The target is an archaeal protein containing an elongation factor Tu-type domain. The site lies where the loop running from its twelfth to its eighteenth residue meets neighbouring strands and a second loop, offering a mix of charged and nonpolar side chains.

The target sequence: MVYPGRLLYLKDHTFRAKGPAIVGMRVVAGRVHIGQRIMKLDGTPVGQIKSLRTRDSEDVKQGVEGDELAVAVRGPTVGRHIEELDEFYVDVPESHAKRLKNIELDSKEQEILDELIKLHRKENHFWGR

The starting design, a helical minibinder: MSNSMTREEFQELAGELIAEAVAEAKAAKTEEEKQRIYKNASNTIKNAAGWFGMTEEDEEEALEQLKRRMERV

All structures and outcomes here were computed, and none was tested by experiment.

At the start, the binder's second helix made most of the contacts. Its N40, N43, T44 and N47 gathered around the target's D12, while its L13, N47, A48 and F52 lay against the target's F15. The binder's W51 reached the target's H13, R53 to R55 and E68 to A70.

The first round combined F52I and G53A. Of the starting design and this variant, the better predicted binder was the starting design. At the end of the second helix, F52 had rested on the target's F15 and R53, and the backbone of G53 had hydrogen-bonded to the target's S57. The variant could not be placed reliably, and either mutation could have been responsible.

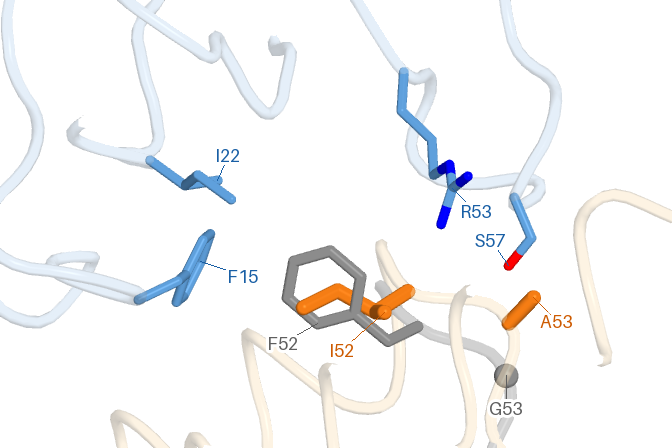
F52I and G53A near the target's F15, R53 and S57, with old side chains gray, new ones orange and target residues blue. Each close-up shows one of several predicted models, with close polar atoms joined by dashes; the discussion ignores those that don't recur across predictions.

Next came N47R with F52Q. Beside the best design so far, this variant was predicted to bind far worse. N47 had hydrogen-bonded to the target's H13 and D12 backbone. The pair replaced a compact amide with a long cation and an aromatic ring with a polar chain, and no dependable pose emerged.

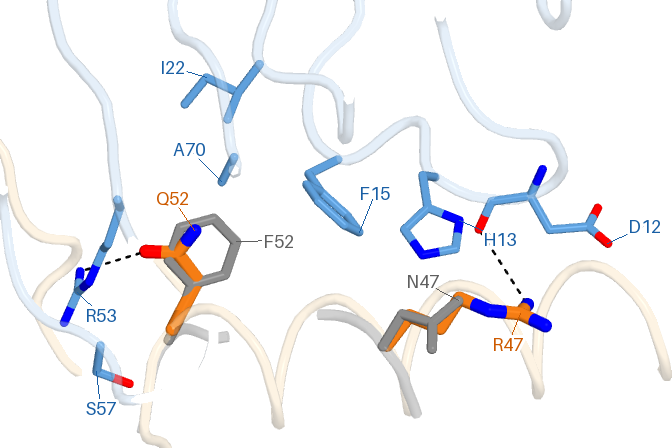
N47R and F52Q with the target's D12, H13, F15 and R53.

After F52G alone, predicted binding was worse than that of the best design so far. Glycine left nothing to cover the target's F15 and R53, and the pose became uncertain. This suggested that the ring mattered, although glycine can also loosen a helix.

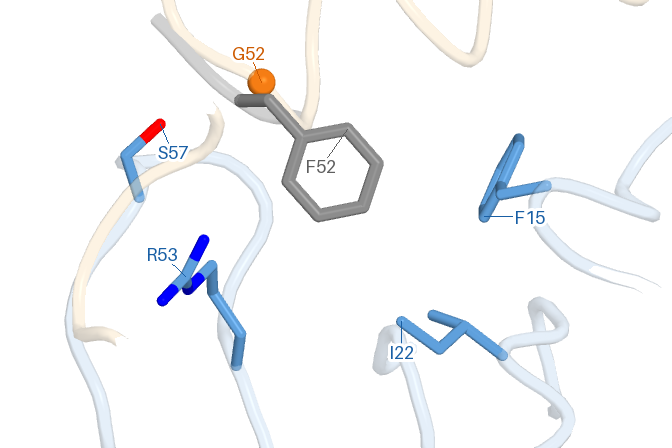
F52G beside the target's F15 and R53.

The following round tried L17Y, and the computed verdict was detrimental. In the first helix, L17 had only grazed the target's T14. With tyrosine there was no trustworthy pose, a result that so marginal a contact did not explain.

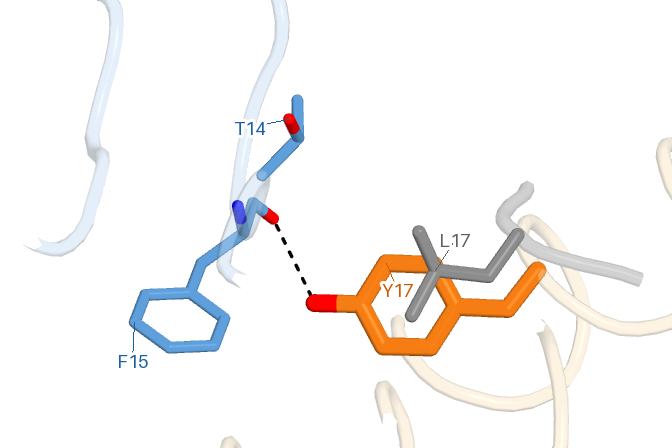
L17Y near the target's T14 and F15.

According to the prediction, T44Y made the binder no better or worse at holding the target. Threonine had touched the target's D12 and hydrogen-bonded to its backbone, whereas tyrosine lay on T14, F15 and A17 in a shifted pose. The binder's E16 and E20 gained salt bridges to the target's R16, but its N3, L13 and N40 lost contacts. Gains and losses apparently cancelled, and the starting design stayed.

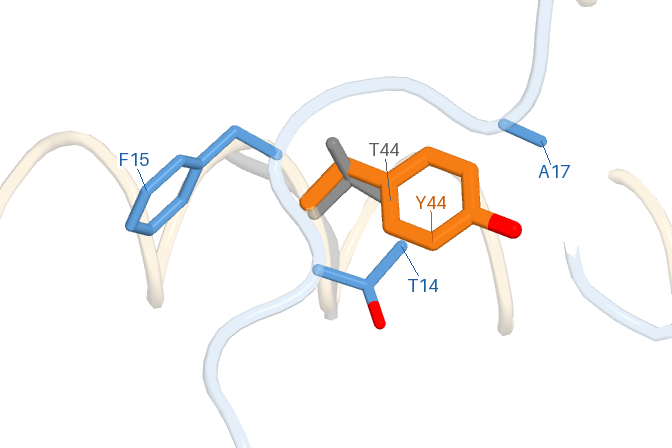
T44Y with the target's T14, F15 and A17, the old binder overlaid on the new pose.

The same position then received T44M. Between this variant and the best design so far, the variant was by far the better predicted binder. The pose again shifted, with methionine leaving threonine's place at the target's D12 to lie along T14, F15 and R16. The binder's E9 formed a salt bridge with the target's R53, and its E16 and L17 engaged the target's R16, while the same N3, L13 and N40 contacts were lost. A flexible nonpolar chain probably followed this loop more closely than a rigid ring could. T44M was carried forward.

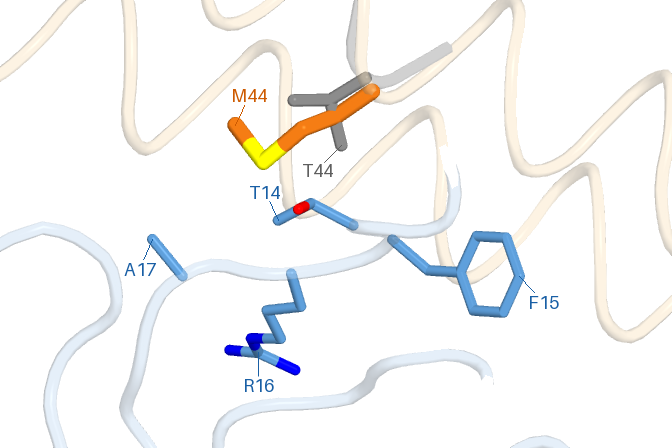
T44M with the target's T14, F15 and R16, the old binder overlaid on the new pose.

K46Q and A48Q were tried together. Relative to the best design so far, the variant was expected to bind far worse. K46 had made no lasting contact, and A48 had just brushed the target's F15. No reliable pose was found. Glutamine may have crowded that ring, but the two mutations were not separated.

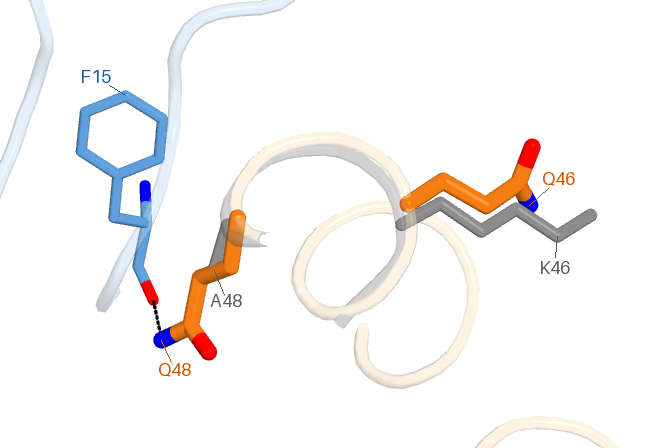
A48Q and K46Q, shown with the target's F15.

With N47T, modelled binding was far worse than that of the best design so far. Asparagine now hydrogen-bonded to the backbone of the target's T14 and leaned on F15. The threonine variant had no settled pose, perhaps because its shorter, branched side chain could not reach that backbone.

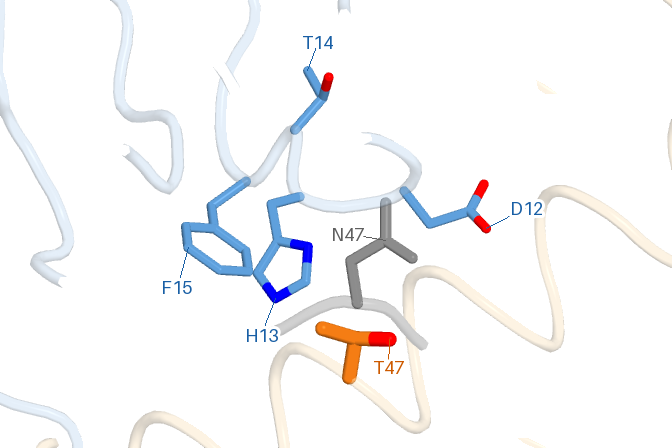
N47T beside the target's D12, H13, T14 and F15.

L17G followed, and was computed to be inconsequential. Leucine's contact with the target's R16 disappeared, and the binder's E20 moved its salt bridge from the target's R16 to K18. That exchange may have compensated, but the mutation was not kept.

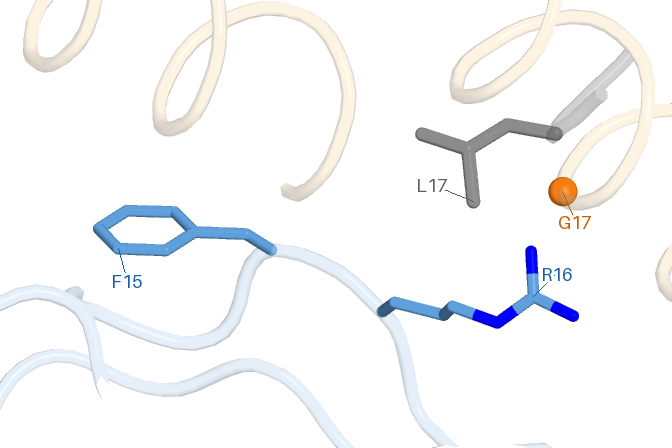
L17G near the target's F15 and R16.

The prediction for L13A was a binder far worse at holding the target. In the shifted pose, this first-helix leucine had lain against the target's R16, whereas alanine only skimmed F15. Arginine has a nonpolar stem beneath its charged tip, and alanine was probably too short to cover it.

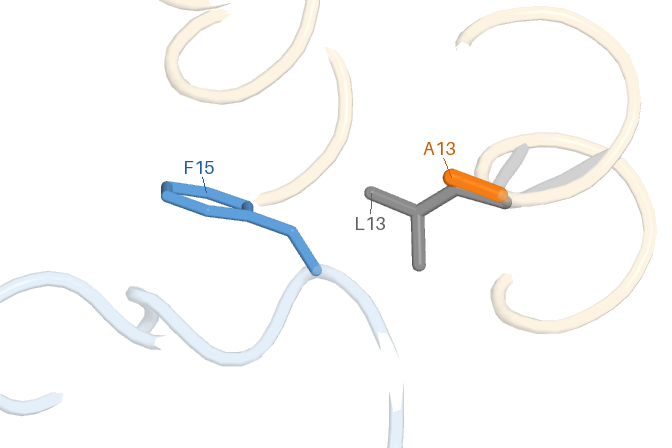
L13A and the target's F15, the old binder overlaid on the new pose.

Another round introduced M44F. Of the two designs, the best so far was much the better predicted binder. Methionine had spanned the target's T14, F15 and R16, but phenylalanine gave no convincing pose. Since tyrosine had also failed to match methionine's gain, shape and flexibility seemed to count for more than nonpolar bulk.

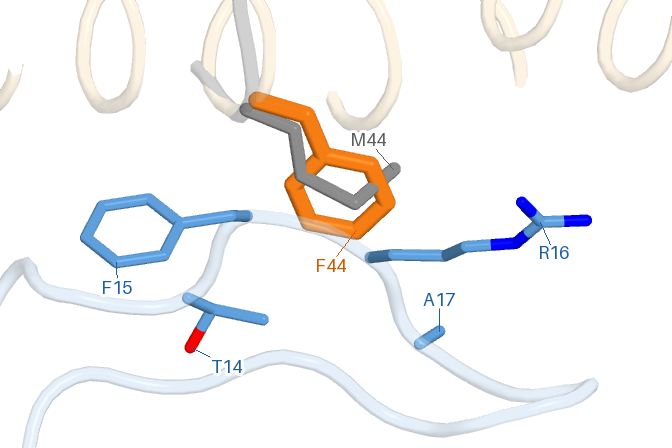
M44F against the target's T14, F15 and R16.

Next to the best design so far, the L17A variant was predicted to bind far worse. Alanine lost leucine's contact with the target's R16. Although the binder's F52 gained a contact with the target's F15, its E20 lost the salt bridge to R16, M44 left F15, and N47 lost its bond to the T14 backbone. Those wider losses fitted the outcome, but why alanine caused them when glycine had been tolerated was unclear.

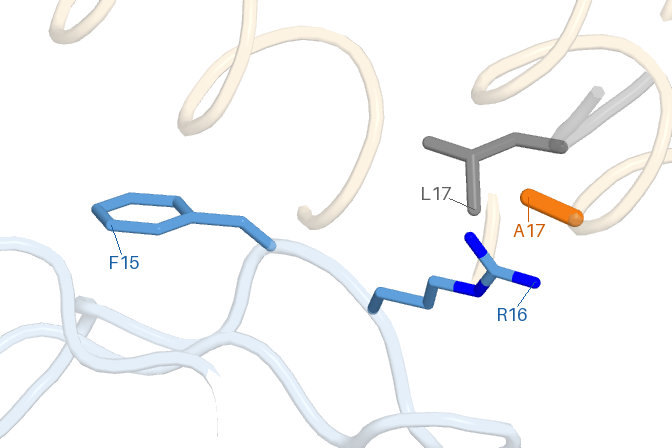
L17A near the target's F15 and R16.

Binding after W51F was predicted to be better than that of the best design so far. Phenylalanine kept tryptophan's contacts with the target's H13, F15, T54, R55, L69 and A70, giving up E68 and a hydrogen bond to the T54 backbone. The binder's N47 also gained a contact with the target's D12. The smaller ring may have seated more easily, and the hydrogen bond appeared dispensable. W51F was retained alongside T44M.

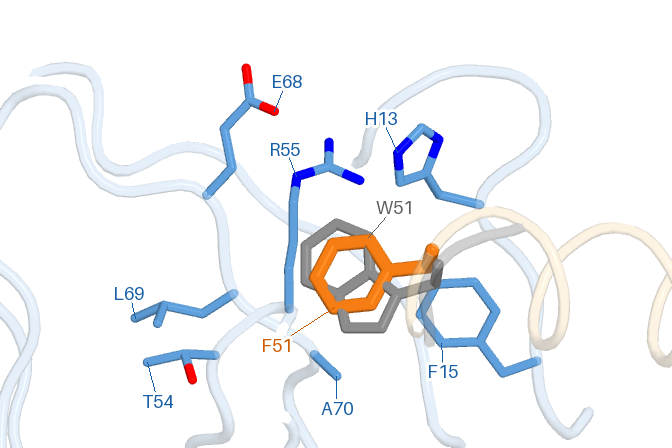
W51F among the target's H13, F15, T54, R55, L69 and A70.

N3D was then paired with E16Y, and the computed verdict was strongly detrimental. In the N-terminal loop, N3 had lightly touched the target's D56, S57 and E58, while aspartate grazed only D56. Tyrosine replaced E16's salt bridge to the target's R16 with packing and a hydrogen bond, and the binder's E20 lost its bridge as well. Losing both bridges, or bringing a negative charge near an acidic loop, could have been the cause.

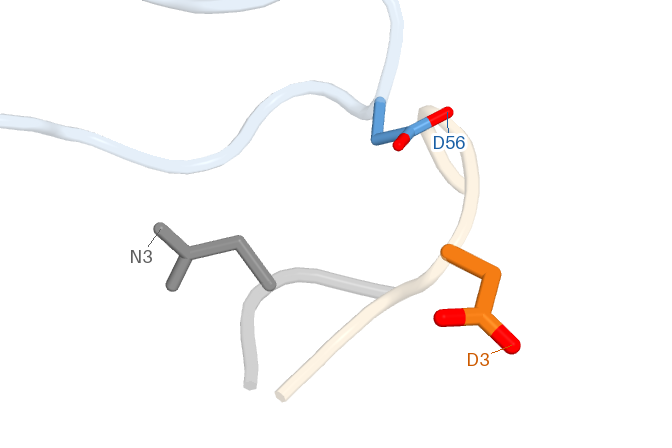
N3D beside the target's D56, the old binder overlaid on the new pose.

According to the prediction, S4G with E16L made the binder better at holding the target. S4 had lacked a steady contact, but glycine formed a backbone-to-backbone hydrogen bond with the target's D56, perhaps through its extra flexibility. Leucine traded E16's salt bridge for packing against the target's R16, so that particular bridge was evidently not essential. Neither mutation could be credited alone, and both were carried forward.

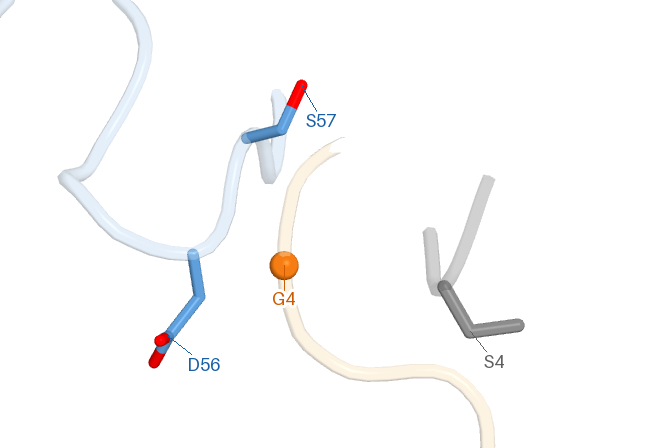
S4G near the target's D56 and S57, the old binder overlaid on the new pose.

When N47H was compared with the best design so far, the existing design was the better predicted binder. Histidine still touched the target's D12 and F15, but lost asparagine's hydrogen bonds to the D12 and T14 backbone. As with threonine, the likely problem was losing an amide suited to pairing with exposed backbone.

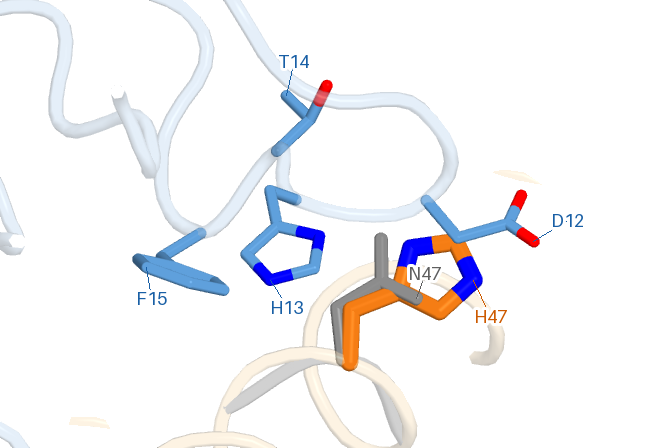
N47H beside the target's D12, T14 and F15.

Compared with the best design so far, the L17P variant was expected to bind better. Proline gave up leucine's contact with the target's R16 and scarcely reached F15. Elsewhere the binder's M5, E20 and F52 gained packing on the target's S57, R16 and R53, respectively, while N47 lost its bond to the D12 backbone. Proline often distorts a helix and may have repositioned other residues, but its own contacts did not explain the gain. L17P was kept.

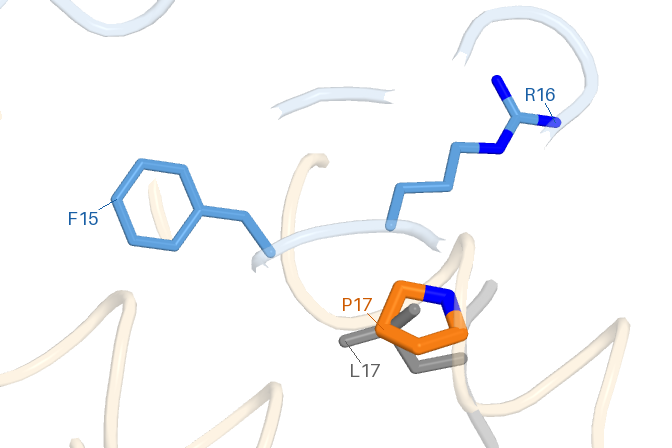
L17P near the target's F15 and R16.

The best design overall carried S4G, E16L, L17P, T44M and W51F. It had a confidently modelled interface and was predicted to bind far better than the starting design.

Its sequence: MSNGMTREEFQELAGLPIAEAVAEAKAAKTEEEKQRIYKNASNMIKNAAGFFGMTEEDEEEALEQLKRRMERV

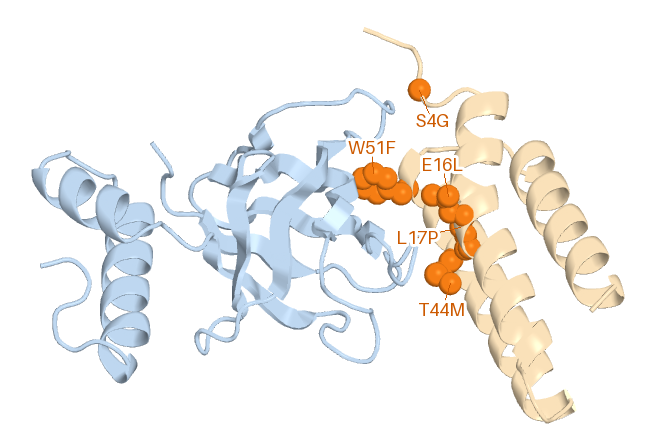
The final complex, with the target pale blue, the binder pale orange and side chains that differ from the start as orange spheres.

For this target, the predictions favor a binder that covers the loop from T14 to R16 with well-fitted nonpolar side chains. That means flexible methionine rather than a ring at binder position 44, with asparagine at 47 to hydrogen-bond to the target's backbone. They favor phenylalanine over tryptophan at binder position 51, among the target's H13, F15, R55, L69 and A70, and retaining the binder's F52 beside the target's R53. The target's R16 appears to suit both nonpolar cover and a negative partner, supplied in the final design by L16 and E20.

The predictions argue against shrinking the binder's L13, replacing its N47 with threonine or histidine, or removing its F52 ring. Enlarging the binder's A48 and adding acid near the target's D56 are also suspect, though each was tried only in a pair. At binder position 17, proline was favored, glycine was neutral, and alanine and tyrosine were disfavored, a pattern that follows no simple rule of size.